Interviewer: What is the target?

Designer: It is the UPF0225 protein YchJ, or possibly one domain of it, and the binder is a nanobody.

Interviewer: These are the sequences, numbered straight along each chain rather than by an antibody scheme.

Target: MSQPCPCGSADEYSLCCGRIVSGERVAPDPSHLMRSRYCAFVMKDADYLIKSWHPTCNAAAFRDDIIAGFANTRWLGLTIFEHTWSEAENTGYVSFIARFSEQGKNGAIIERSRFIKENGQWYYIDGTRPQLGRNDPCPCGSGKKFKKCCGQ

Starting nanobody: QVQLQESGGGLVQAGESLRLSCAASGGDLSRYAMGWFRQAPGKEREFVASIVWSSGNSYAMDFVKGRFTISRDNSKNTLYLQMNSLKPEDTAVYYCAAREFFPGGSPRGYYDYWGQGTQVTVSS

Structure prediction before any mutation:
Amino acid sequence: MSQPCPCGSADEYSLCCGRIVSGERVAPDPSHLMRSRYCAFVMKDADYLIKSWHPTCNAAAFRDDIIAGFANTRWLGLTIFEHTWSEAENTGYVSFIARFSEQGKNGAIIERSRFIKENGQWYYIDGTRPQLGRNDPCPCGSGKKFKKCCGQ
Amino acid sequence: QVQLQESGGGLVQAGESLRLSCAASGGDLSRYAMGWFRQAPGKEREFVASIVWSSGNSYAMDFVKGRFTISRDNSKNTLYLQMNSLKPEDTAVYYCAAREFFPGGSPRGYYDYWGQGTQVTVSS
């Protein structure tokens, strides 16, 4: 039986990010690649995380660090709050908050991730800090200010 | 919350070695990656190398590969950059930086905590 896709879509995983992780479907844009990578964190799929990272970044060197992180982290949800890309320039960006719990303490990964498209495939490269004001509404939709929510 | 203080910079001749230190305080480093950046006059700040504090796994850019080694000492909460075979183009202010580490995050990503920098000058 299938399960809801962890990426937050209304679809079952096997019909959503599962098709991208398995290689049945190529991610059509950076947002879909980011969602599939989040699902790989949830599913503890280090191989997919490394494969979806651009080869020049040598993600394989951090395989043990990636795997070590799986055991300590329970993922609470993904919010994408910015997505821009250009087919003409083969570049794209996704800003997101990925919430987690680690040893009973809540945390969040907040990044403006950069992606490039090569040979018909999107790859993750690196990231910068998203432009978020401390007093802005939190992008996660809690209704709290960023500094009192995910920006803690 | 993490505070960083670099030391060890100075003037050296091409071909010589220098070791930079970065003392860290104010936090549990086990959740961090630390790195070295440098900024030459008139140029953008550039990433040099990083290390995942807990594991000791590291990454260095190709332009310093084989010459610079990043390391850390858990007991002293100190990050090091050993710089060998220095060249005039290595002249820059070197910055120590720290970021929260997360699985699958790029070692070249953004860093939240920065030291004041230490000048390295390599004469020909």

Where does the nanobody sit?

Designer: Across a surface of helices and strands. Its CDR2 meets the helix bearing the target's F62 and D65, while CDR3 reaches the strands around I109 and Y124. Every structure and binding outcome here comes from computation, not from measurement.

Interviewer: Each mutant is compared with the template, meaning the best design so far. What does N57T do in CDR2?

Designer: Predicted binding is stronger. Asparagine rests against the target's D65 and hydrogen-bonds to it. Threonine keeps that bond and also touches A61 and F62, while the binder's P103 gains contact with D65. A hydroxyl paired with a methyl group probably suits this partly polar, partly greasy spot. The swap joins the template.

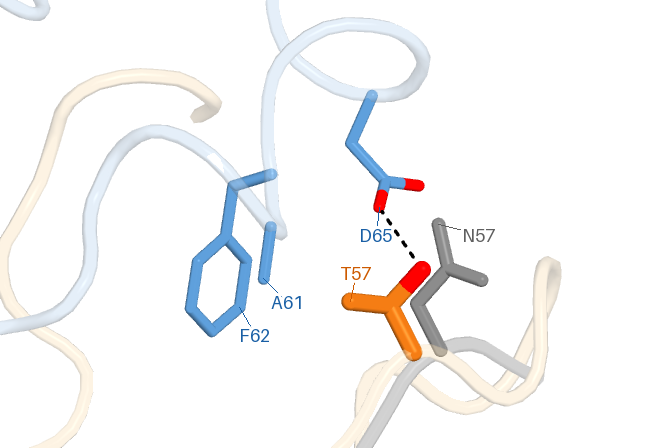
N57T beside the target's A61, F62 and D65, with the old side chain in gray, the new one in orange and target residues in blue. Each close-up shows one of several predicted models, with close polar atoms joined by dashes; the description keeps to bonds found in a majority of the models.

Interviewer: And G105L, in CDR3?

Designer: It is predicted to stabilize the complex greatly. Glycine only grazes the target's W53 and Y124, whereas leucine lies against I109. The binder's F102 also trades the target's F41 and W75 for F100. The new hydrophobic contact is a plausible cause, though replacing glycine may also steady the loop. The template now carries N57T+G105L.

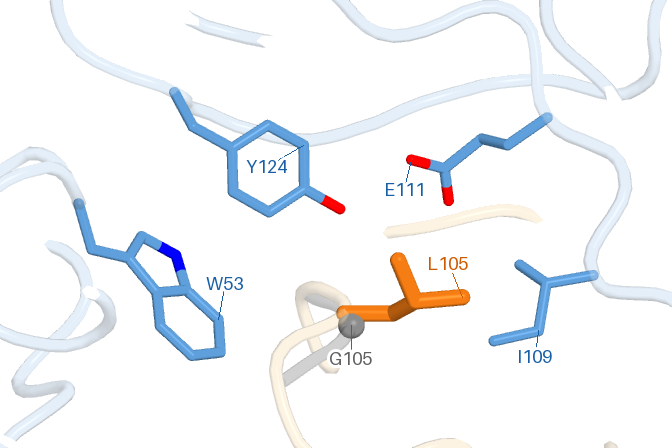
G105L with the target's W53, I109, E111 and Y124.

Interviewer: What about L105Q?

Designer: Predicted binding is about the same. Glutamine still meets the target's I109 and adds a hydrogen bond to E111. The binder's F102 picks up the target's F41, T73 and W75, but F101 leaves D65. Those changes may cancel, and leucine stays.

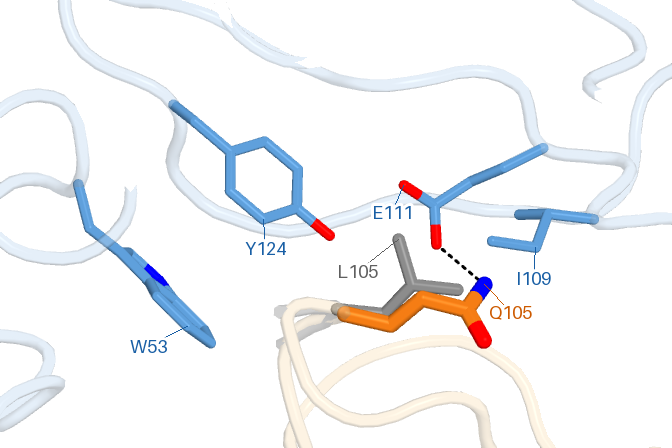
L105Q with the target's W53, I109, E111 and Y124.

Interviewer: How does D112W fare, further along CDR3?

Designer: The swap is predicted to destabilize the complex. Aspartate forms a salt bridge with the target's R129, and tryptophan merely leans on that arginine. The binder's Y110 also loses its hydrogen bond to the backbone of the target's I110. A salt bridge gained between the binder's R99 and the target's E111 apparently cannot compensate, so aspartate remains.

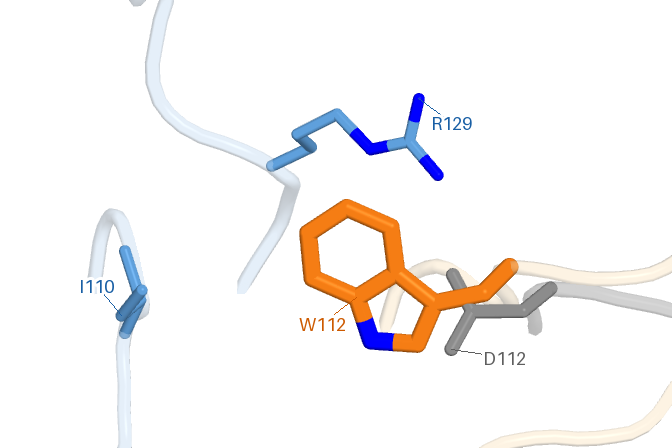
D112W with the target's I110 and R129.

Interviewer: What happens with S106M?

Designer: It gives weaker predicted binding. Serine nestles among the target's W53, Y124 and D126, with a backbone hydrogen bond to Y124 and another bond to the backbone of I125. Methionine keeps the Y124 bond and touches W53, C57 and D126, but loses the I125 bond. A long side chain without a hydroxyl seems a poor match here, and the template keeps serine.

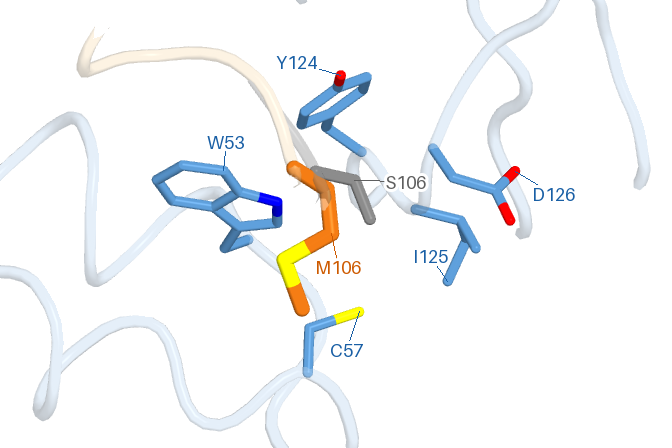
S106M with the target's W53, C57, Y124, I125 and D126.

Interviewer: And L105V?

Designer: There is no real change in predicted binding. Valine is shorter than leucine but still reaches the target's I109, so the extra length appears unnecessary. The template is unchanged.

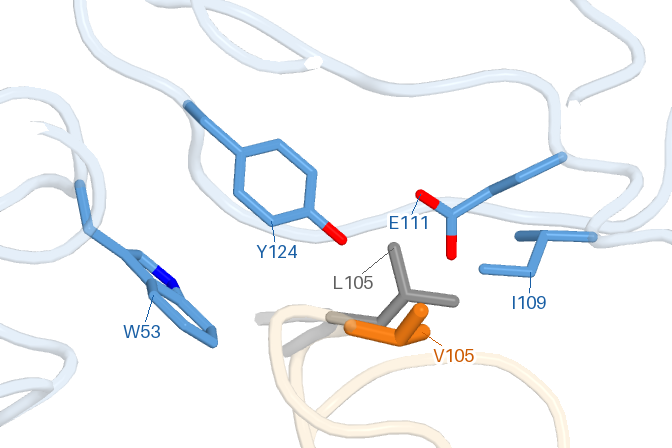
L105V with the target's W53, I109, E111 and Y124.

Interviewer: What does G109Q do in CDR3?

Designer: Predicted binding is weaker. The binder's glycine just brushes the target's G127. Glutamine makes a hydrogen bond to E111, but the binder's S106 loses touch with W53. The contacts do not clearly explain the result; perhaps the loop needs glycine's flexibility. Glycine stays.

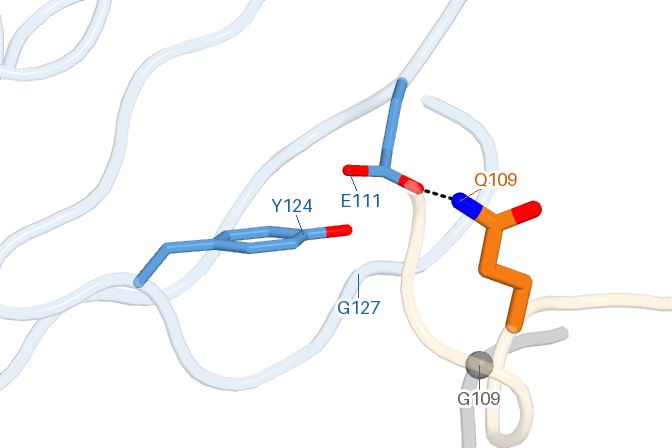
G109Q with the target's E111, Y124 and G127.

Interviewer: How about F101G, earlier in that loop?

Designer: That is predicted to destabilize the complex severely. The phenylalanine ring lies against the target's D65, and glycine has no lasting contact at all, although the binder's P103 gains one with G69. Removing the ring probably uncovers interface surface and loosens CDR3, so the template retains it.

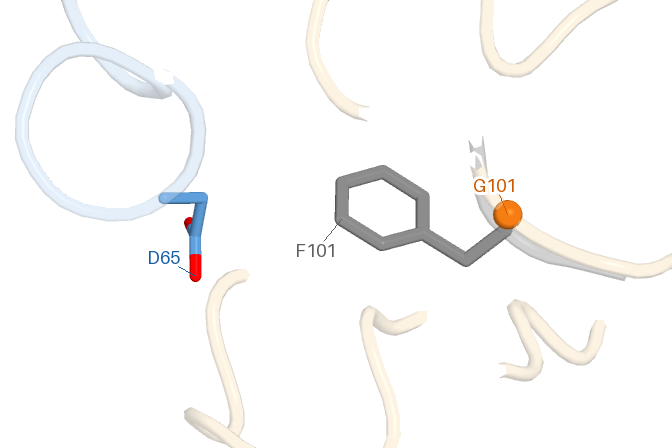
F101G with the target's D65.

Interviewer: What follows from S106F?

Designer: Much weaker predicted binding. Phenylalanine touches the target's W53, C57 and F62, but both of serine's hydrogen bonds, to Y124 and I125, are gone. The binder's Y59 also loses the target's C57 and N58. The ring seems too bulky to sit against the strand, and it may crowd CDR2. Serine is kept.

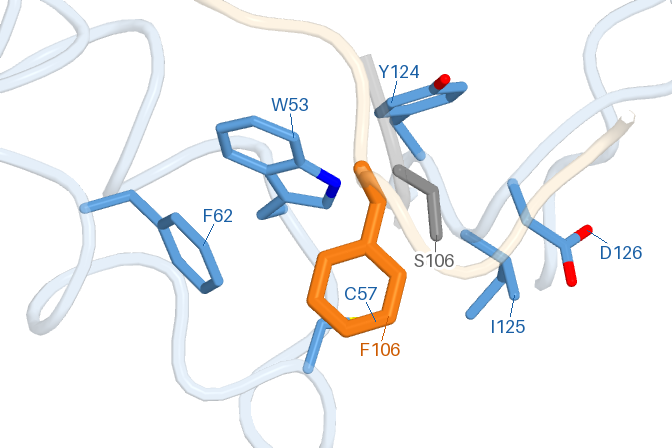
S106F with the target's W53, C57, F62, Y124, I125 and D126.

Interviewer: And F102Y, also in CDR3?

Designer: Predicted stability is essentially unchanged. Either ring rests on the target's F100 and I109, and the added hydroxyl finds no new partner. Phenylalanine remains in the template.

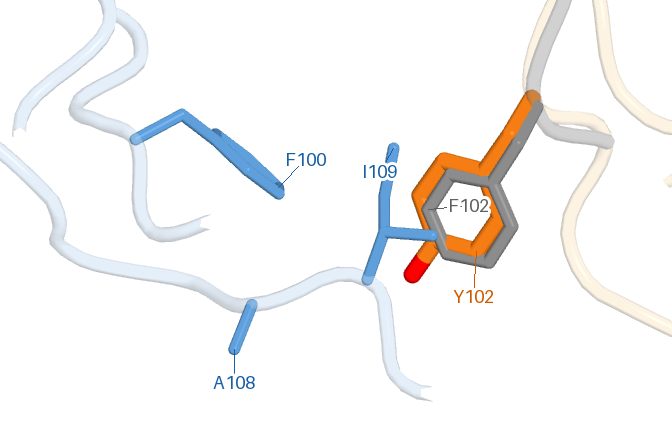
F102Y with the target's F100, A108 and I109.

Interviewer: What about T57M, in CDR2?

Designer: Predicted binding is far weaker. In the template, threonine touches the target's F62 and hydrogen-bonds to D65. Methionine contacts A61 and F62 but cannot supply that bond, and the binder's Y59 loses the target's C57. Asparagine and threonine both bond to D65, which suggests that nonpolar contact alone is insufficient here. Threonine stays.

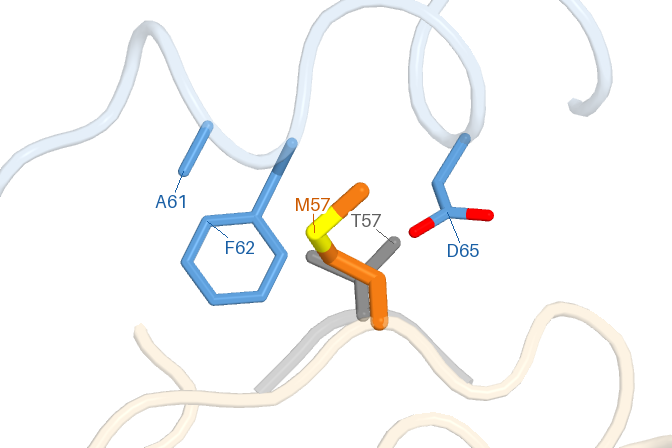
T57M with the target's A61, F62 and D65.

Interviewer: How does L105K compare?

Designer: It leaves predicted binding about level, so leucine is retained. Lysine also lies along the target's I109, presumably through its carbon chain. Leucine, glutamine, valine and lysine all make that contact and fare alike, so having a side chain there seems to matter more than its identity.

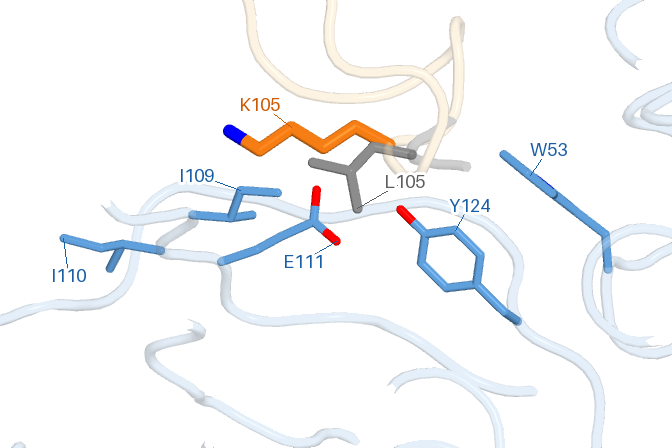
L105K with the target's W53, I109, I110, E111 and Y124.

Interviewer: What does S55L do in CDR2?

Designer: It is predicted to destabilize the complex. Serine hydrogen-bonds to the target's D65, whereas leucine only presses against D64 and D65. The binder's Y59 loses the target's C57 and N58, and S106 loses its bond to I125. A greasy side chain is probably a poor neighbour for two carboxylates, and the swap is not carried forward.

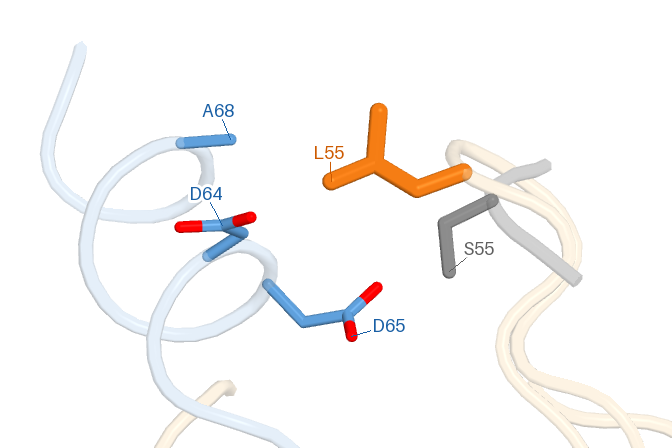
S55L with the target's D64, D65 and A68.

Interviewer: And S106T?

Designer: Predicted binding is weaker here too. Threonine preserves both hydrogen bonds and sits against the target's Y124, I125 and D126, though no longer W53. Lost bonds therefore cannot explain every result at this position. All three replacements are larger than serine, which points to limited room. Serine remains.

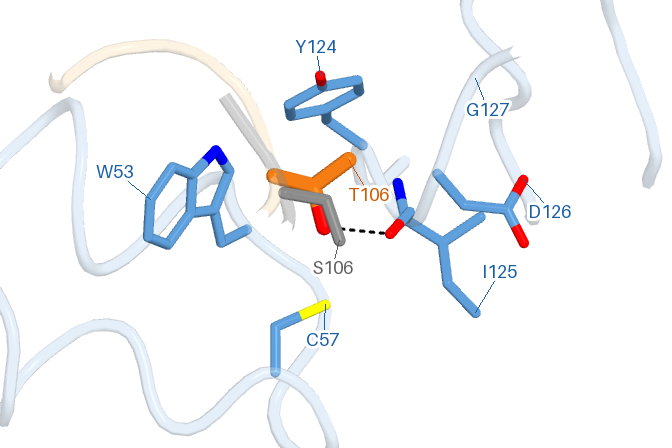
S106T with the target's W53, C57, Y124, I125, D126 and G127.

Interviewer: What happens with G104M, in CDR3?

Designer: Predicted binding is much stronger. Glycine offers a backbone hydrogen bond to the target's R37. Methionine gives that up and reaches among F41, W75, F96, A98 and I109. The binder's R108 gains contact with the target's I125, while S106 loses W53. The flexible, nonpolar side chain likely fills a hydrophobic pocket that glycine leaves empty. This swap enters the template.

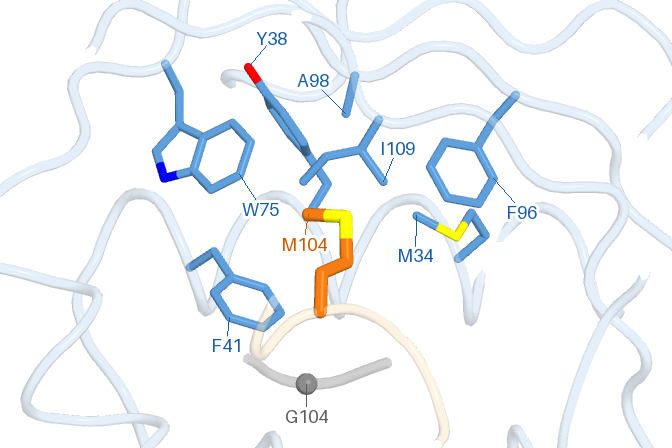
G104M with the target's M34, Y38, F41, W75, F96, A98 and I109.

Interviewer: Which design is best overall?

Designer: N57T+G104M+G105L, with far stronger predicted binding than the starting nanobody and a confidently modelled interface.

Its sequence is: QVQLQESGGGLVQAGESLRLSCAASGGDLSRYAMGWFRQAPGKEREFVASIVWSSGTSYAMDFVKGRFTISRDNSKNTLYLQMNSLKPEDTAVYYCAAREFFPMLSPRGYYDYWGQGTQVTVSS

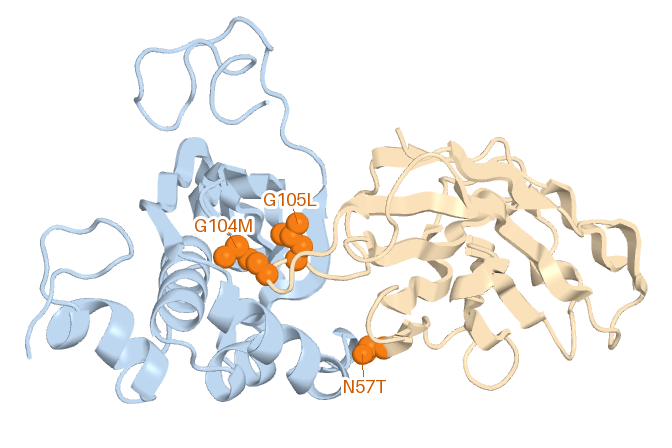
The final complex, with the target in pale blue, the binder in pale orange and the side chains of N57T+G104M+G105L as orange spheres.

Interviewer: So what does this target want from a binder?

Designer: The predictions favor side chains that cover its hydrophobic surface while leaving the polar contacts intact. In CDR3, that means methionine at 104 for the pocket around the target's F41, W75 and F96, and a side chain at 105 that reaches I109, with wide latitude in chemistry. They favor keeping F101 against the target's D65, and either phenylalanine or tyrosine at 102 against F100 and I109.

The polar positions look more demanding. The binder's S55 and T57 supply hydrogen bonds to the target's D65, the small S106 bonds to the strand at Y124 and I125, and D112 pairs with R129. In the final model, the binder's R31, Y59, R108 and Y110 also contribute contacts, but no mutant tests them.

The predictions argue against enlarging S106, putting glutamine at 109, stripping the ring from 101, or trading the polar partners of D65 and R129 for hydrophobic bulk. Added bulk pays most in these models where a glycine sits next to uncovered nonpolar surface.